# Fitting a minibinder to a helix-turn-helix regulator

A helical phenylalanine, with a tyrosine and a histidine close by, marks the binding site on this target, a helix-turn-helix transcriptional regulator from Sphingomonadaceae. The binder is a 77-residue miniprotein. All structures and binding effects here are predicted by computation, not measured in a laboratory.

Target sequence: MAGRARQLIARNVRALREARRMTQEDLAGEAEVDRSYISEIENAHFSVSADLVEKLADVFGVEIYEMFHPDTAENAKHASLG

Starting binder: MSERERMAERWKRAYPAILRSIREEGLDPEDFKEAAKLASRAAEALISGEISIEEFRERIREILELIEREMREARAR

Predicted starting complex, target first:
């Protein structure tokens, strides 16, 4: 079973991506990585490097620490229109 | 609550999740005390107005890079 931290990051990435109506391919293109890598992150199969976390945060327009925050996924769902 | 206070509180809430990641990689959070001190000081400095929001962002980036480096070095031992 994937660790809790990987699951938290996976949930945050998915929620932020969905709130912005991006496909995994859209996100991969913006972050300049392979789509399969995004899929593995969202399934909590990979630890995410500091560099990739920063790239994802930049794509989503959020502070880097939000990628690790326990409430980010829920907040993204409420803020999807903003 | 001010933007500075909100940012500092969000960082304080996020940092324990980073520590959990360290433990899940099989590493000892006690080996990351310098990063913990820097994390706490960054939050305090932002709230007090000692540093700008931009400098706070830079410190967080540096703390994450330090943690990643320390994790890499710990695995090599």
């Amino acid at each position: 079973m994937a660790g809790r931290a990987r699951q938290l990051i996976a949930r945050n990435v998915r929620a932020l991506r969905e709130a912005r109506r991006m496909t995994q391919e859209d996100l991969a293109g913006e972050a300049e990585v392979d789509r399969s890598y995004i899929s593995e992150i969202e399934n909590a199969h990979f630890s995410v490097s500091a560099d990739l976390v920063e790239k994802l945060a930049d794509v989503f327009g959020v502070e880097i620490y939000e990628m690790f925050h326990p409430d980010t996924a829920e907040n993204a769902k409420h803020a999807s229109l903003g | 609550m001010s933007e500075r206070e909100r940012m500092a509180e969000r960082w304080k809430r996020a940092y324990p999740a980073i520590l959990r990641s360290i433990r899940e990689e099989g590493l000892d959070p006690e080996d990351f005390k310098e990063a913990a001190k820097l994390a706490s000081r960054a939050a305090e400095a932002l709230i007090s107005g000692e540093i700008s929001i931009e400098e706070f962002r830079e410190r967080i980036r540096e703390i994450l890079e330090l943690i990643e480096r320390e994790m890499r070095e710990a695995r090599a031992r």

That phenylalanine, target F68, meets A14 and I18 from binder helix 1 and L64 from helix 3. Binder M7, W11 and I60 gather around target Y65, while binder R10, R57 and R61 form salt bridges with target E66, E63 and E54, respectively. Each trial mutates the reference, the best binder so far, and is compared with it.

## Trial 1: W11R and E68A

What happens when binder W11 becomes arginine and E68 becomes alanine?

Result: The variant is predicted to bind much more weakly, and has no reliable pose. W11 rested against target Y65, whereas E68 only grazed target S49 and A50. Replacing an aromatic partner with a charge is the likelier cause, though neither mutation is tested alone.

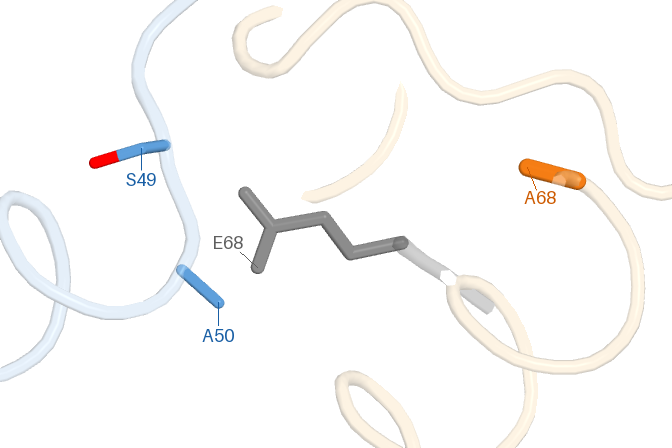
E68A on the reference pose near target S49 and A50, with the old side chain gray, the new one orange and target residues blue. In every panel, a dashed line is a polar contact in that particular model; the discussion ignores those that don't recur across predictions.

## Trial 2: R10K and R57Q

Can lysine and glutamine stand in for these binder arginines?

Result: Together they are predicted to destabilize the complex severely. R10 lay along target Y65, paired with E66 and hydrogen-bonded to H69, while R57 paired with target E63. The variant cannot be placed confidently. Glutamine lacks the charge and lysine the broad hydrogen-bonding head of arginine, so either loss could matter.

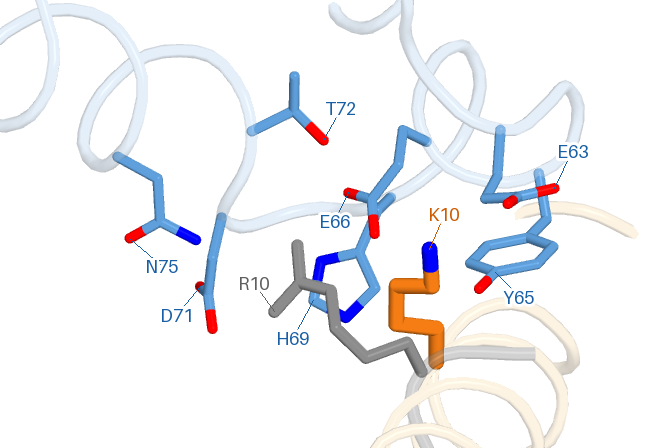
R10K on the reference pose, near target Y65, E66 and H69.

## Trial 3: W11F

How does a smaller aromatic side chain fare at binder position 11?

Result: W11F is predicted to bind more tightly and enters the reference. Phenylalanine keeps the contact with target Y65, while binder L64 loses touch with target I64. The smaller ring may fit more easily, but the contacts alone do not explain the gain.

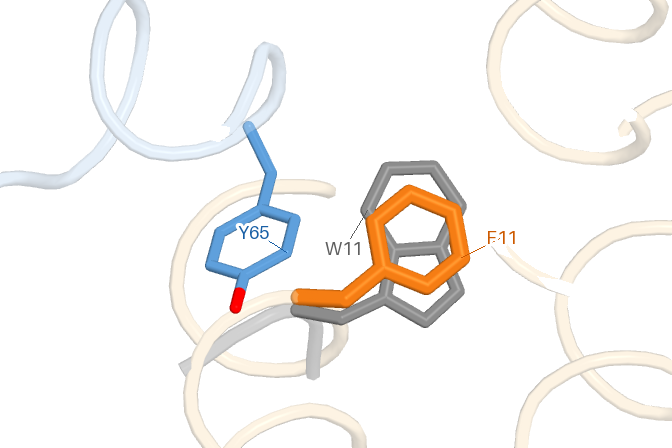
W11F beside target Y65.

## Trial 4: R13E and L64Y

What follows from reversing the charge at binder position 13 and putting tyrosine at 64?

Result: Weaker binding is predicted. L64 touched target F68; Y64 also reaches target A50 and V53 and hydrogen-bonds to the V48 backbone. E13 keeps the arginine's contact with target H69 and adds a hydrogen bond, but sits near the negative target D71. That repulsion may outweigh the added contacts.

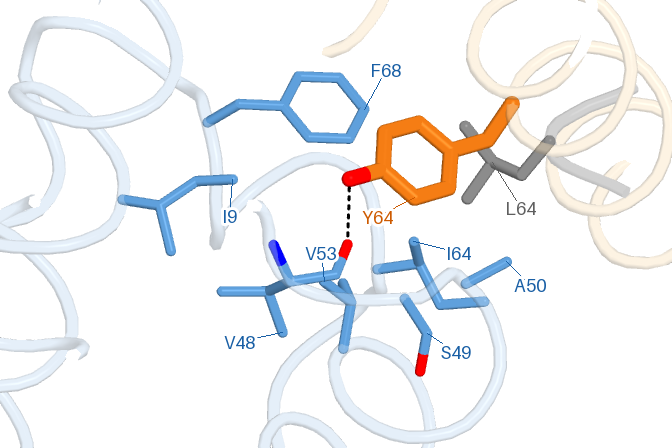
L64Y among target V48, A50, V53 and F68.

## Trial 5: E25D and L64Y

What if the same tyrosine comes with a shorter acid at binder position 25?

Result: This pair is predicted to bind far more weakly. Beforehand, E25 only brushed target R6 and S47, and L64 lay against target F68. No dependable pose emerges for the variant, and those earlier contacts do not explain so large a loss.

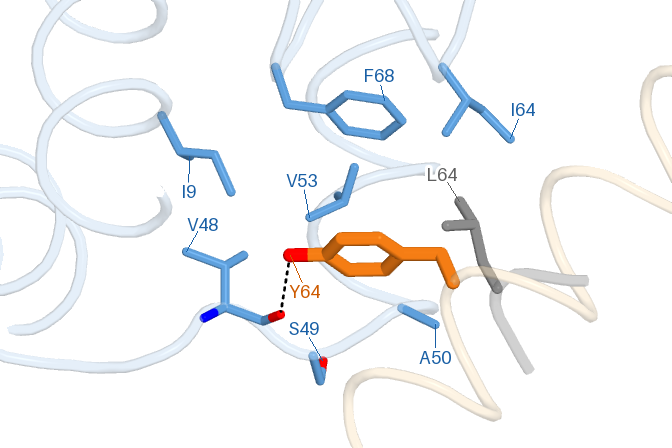
L64Y with target I9, V48, V53 and F68.

## Trial 6: S21A and E25D

How does E25D fare alongside a serine-to-alanine mutation at binder position 21?

Result: The combination is predicted to stabilize the complex, and both mutations are carried forward. Position 21 still skims target A5, and D25 stays marginally in touch with target R6 while leaving S47. Such small shifts explain little. Alanine favors helices more than serine does, so it may steady helix 1.

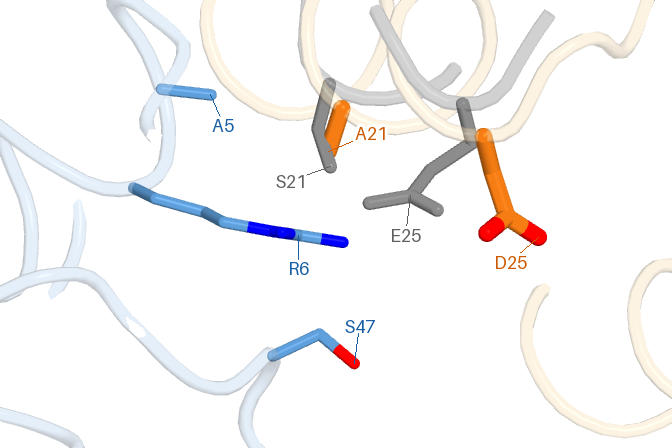
S21A and E25D near target A5, R6 and S47.

## Trial 7: M7E and E24R

What do an acid at binder position 7 and a base at 24 do?

Result: They are predicted to destabilize the complex greatly, leaving its arrangement uncertain. M7 leaned on target E63 and Y65, while E24 touched target G3 and A5 and hydrogen-bonded to the backbone of R4 and A5. Glutamate could repel target E63, and an arginine side chain cannot accept hydrogen bonds from backbone amides.

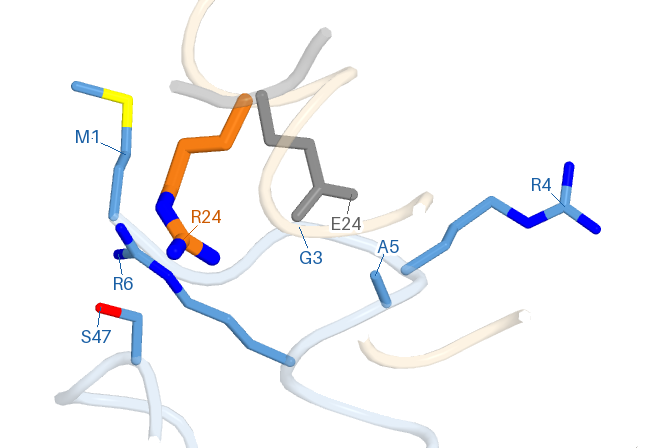
E24R on the reference pose, near target G3, R4, A5 and R6.

## Trial 8: A17R and E24R

What if E24R is paired with another arginine, at binder position 17?

Result: Binding is again predicted to be much weaker, with no trustworthy pose. A17 lightly touched target A5, L8 and F68, where a long, charged side chain may not fit. Binder E24's backbone hydrogen bonds are also at stake. Its replacement by a positive residue near target R4 and R6 is a shared suspect, though never isolated.

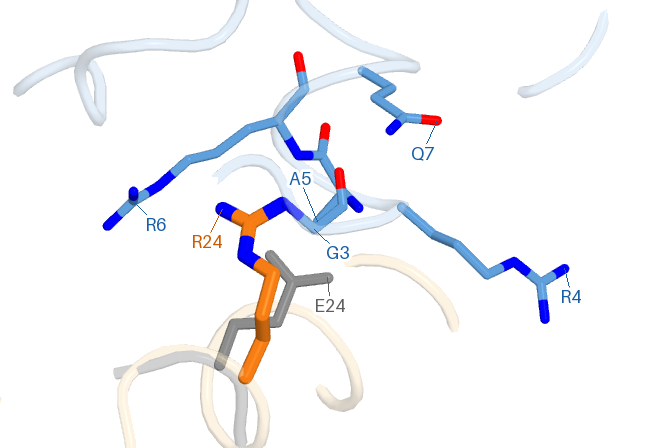
E24R on the reference pose, beside target G3 through Q7.

## Trial 9: Y15V

Does it matter if binder Y15 shrinks to valine?

Result: The mutant is predicted to bind more weakly. Y15 made glancing contact with target F68, and valine has no steady partner. Elsewhere, binder R10 gains a hydrogen bond to target N75, and binder R20 no longer sits near the like-charged target R4. Both shifts look favorable, so the contacts leave the loss largely unexplained.

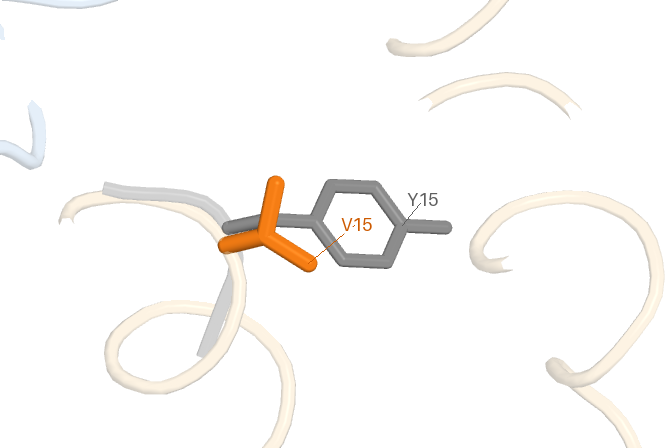
Y15V on the binder, with no target residue near enough to draw.

## Trial 10: K12R and L64Y

What happens when L64Y accompanies a lysine-to-arginine swap at binder position 12?

Result: Tighter binding is predicted, and the pair joins the reference. Position 12 has no lasting target contact before or after. Where leucine met only target F68, Y64 also covers I9, V48, A50 and V53 and hydrogen-bonds to the V48 backbone. Tyrosine suits such a patch, offering a ring for nonpolar side chains and a hydroxyl for exposed backbone.

Binder F11, A17 and A21 gain contacts with target F68, P70 and R4, respectively, while binder E24 loses target G3 and its bond to the R4 backbone. Y64 plausibly drives the gain, but trials 4 and 5 suggest that its value depends on the rest of the sequence.

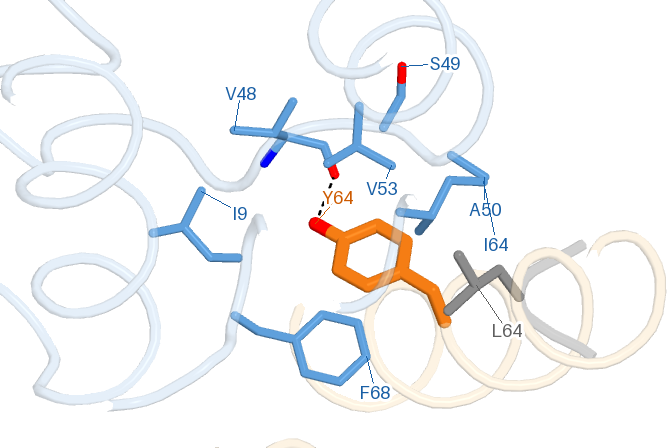
L64Y amid target I9, V48, A50, V53 and F68.

## Trial 11: Y15V and I60V

How do valines at both binder positions 15 and 60 compare with the reference?

Result: This variant is predicted to bind more tightly and becomes the reference. V15 grazes target F68 as the tyrosine did, and V60 retains the isoleucine's contacts with target I64 and Y65. Binder R10 gains a hydrogen bond to target N75, while binder F11 loses target F68 and binder A14 loses target Y65. Since Y15V alone was unfavorable earlier, I60V or the changed background may account for the difference; the contacts do not settle it.

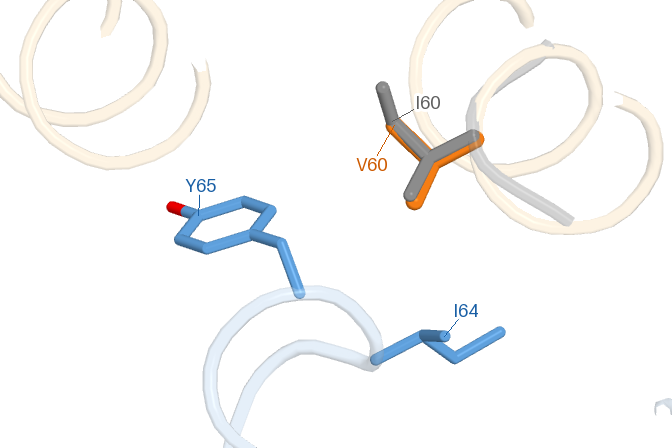
I60V beside target I64 and Y65.

## Trial 12: R13Y and F56Y

What do tyrosines bring to binder positions 13 and 56?

Result: A large destabilization is predicted, and the binder's placement becomes unclear. R13 rested on target H69, and F56 on target Y65. A rigid ring may be a poor substitute for the flexible arginine, or the new hydroxyl at 56 may be buried without a partner.

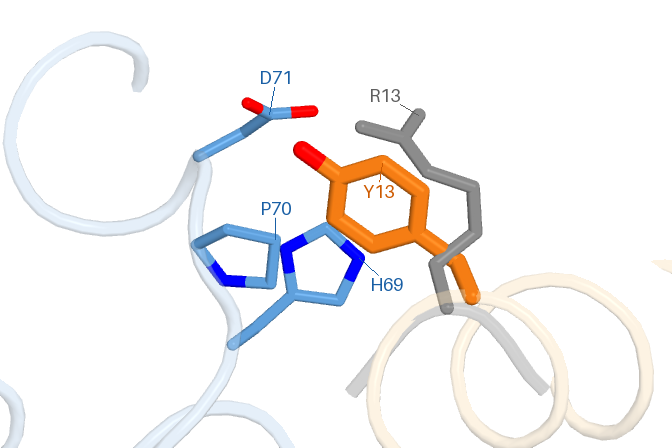
R13Y on the reference pose, near target H69, P70 and D71.

## Trial 13: D25F

What comes of exchanging binder D25 for an aromatic ring?

Result: D25F is predicted to bind far more weakly. In the reference, D25 now sits against target G3 and R4 and hydrogen-bonds to the backbone of R4 and A5. F25 touches target A5, I9, V48, S49, V53 and F68, but with the binder in a different pose. Aspartate suits the exposed amides at the start of a helix, and nonpolar contact apparently cannot replace that cap.

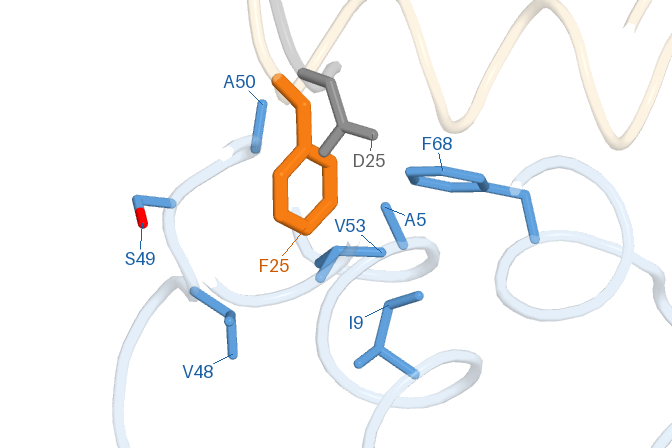
D25F near target A5, I9, V48 and F68, with the old binder laid onto the new pose.

## Trial 14: R10Y and D25R

How does the complex respond to tyrosine at binder position 10 and arginine at 25?

Result: The mutations are predicted to destabilize it sharply, and no convincing pose remains. R10 lay on target Y65, formed a salt bridge with E66 and made hydrogen bonds with H69 and N75. Tyrosine cannot keep that salt bridge, and arginine cannot cap the target helix as D25 did. Either change could be responsible.

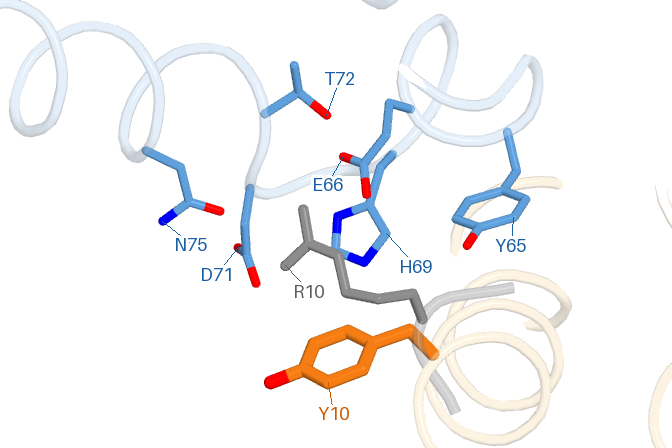
R10Y on the reference pose, near target Y65, E66, H69 and N75.

## Trial 15: E65D

What is the effect of shortening the acid at binder position 65?

Result: Predicted binding is essentially unchanged, so the reference keeps E65. Both acids touch target A50, suggesting that this contact tolerates either length.

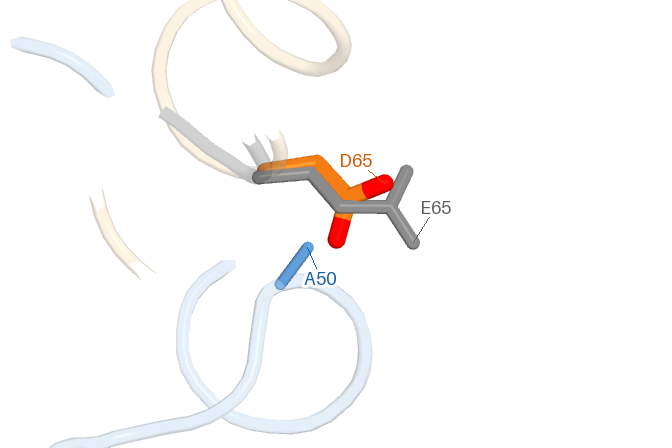
E65D beside target A50.

## Trial 16: A14S and Y64R

What happens with serine at binder position 14 and arginine at 64?

Result: The variant is predicted to bind much more weakly and lacks a well-defined pose. A14 nestled against target F68 and H69, while Y64 covered the patch around target V48, V53 and F68. Both mutations add polarity beside target F68, where burying it is probably costly.

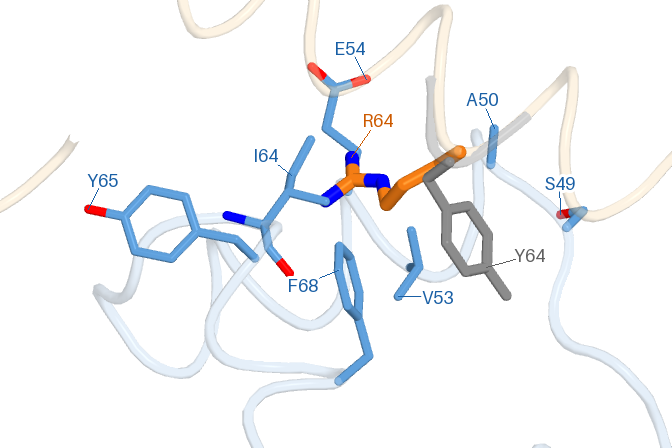
Y64R on the reference pose, near target A50, V53, E54 and F68.

## What this target wants from a binder

The best design is the reference from trial 11, carrying W11F, K12R, Y15V, S21A, E25D, I60V and L64Y. It is predicted to bind far more tightly than the starting binder, with a confidently modelled interface.

Final binder: MSERERMAERFRRAVPAILRAIREDGLDPEDFKEAAKLASRAAEALISGEISIEEFRERVREIYELIEREMREARAR

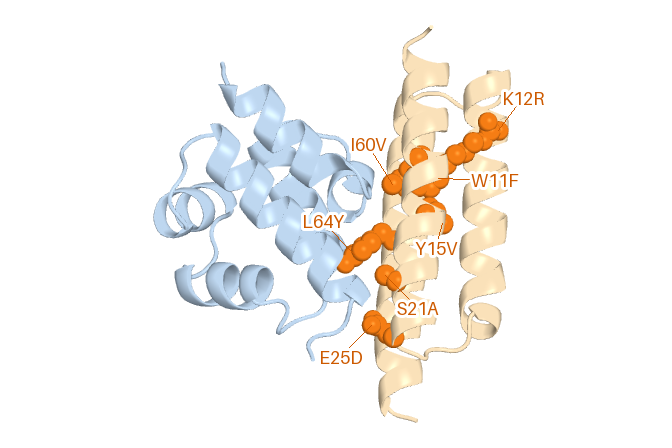
The final complex, with the target pale blue, the binder pale orange and the mutated side chains as orange spheres.

The predictions favor a nonpolar center. Binder F11, F56 and V60 surround target Y65, while the small A14 and the aliphatic I18 meet target F68. In this sequence, tyrosine at binder position 64 extends that center to the target's V48 backbone.

Around it, they favor arginines at binder positions 10 and 57, facing target E66 and E63; the untested binder R61 likewise pairs with target E54. Acids suit binder positions 24 and 25, where E24 ends up paired with target R4 and D25 caps the start of the target's first helix.

The modelled outcomes argue against arginine at binder positions 11, 17, 24, 25 or 64, phenylalanine at 25, and acids facing target E63 or D71. Most of these warnings come from paired mutations, so they are provisional, and as L64Y and Y15V show, the same mutation can fare differently in different company.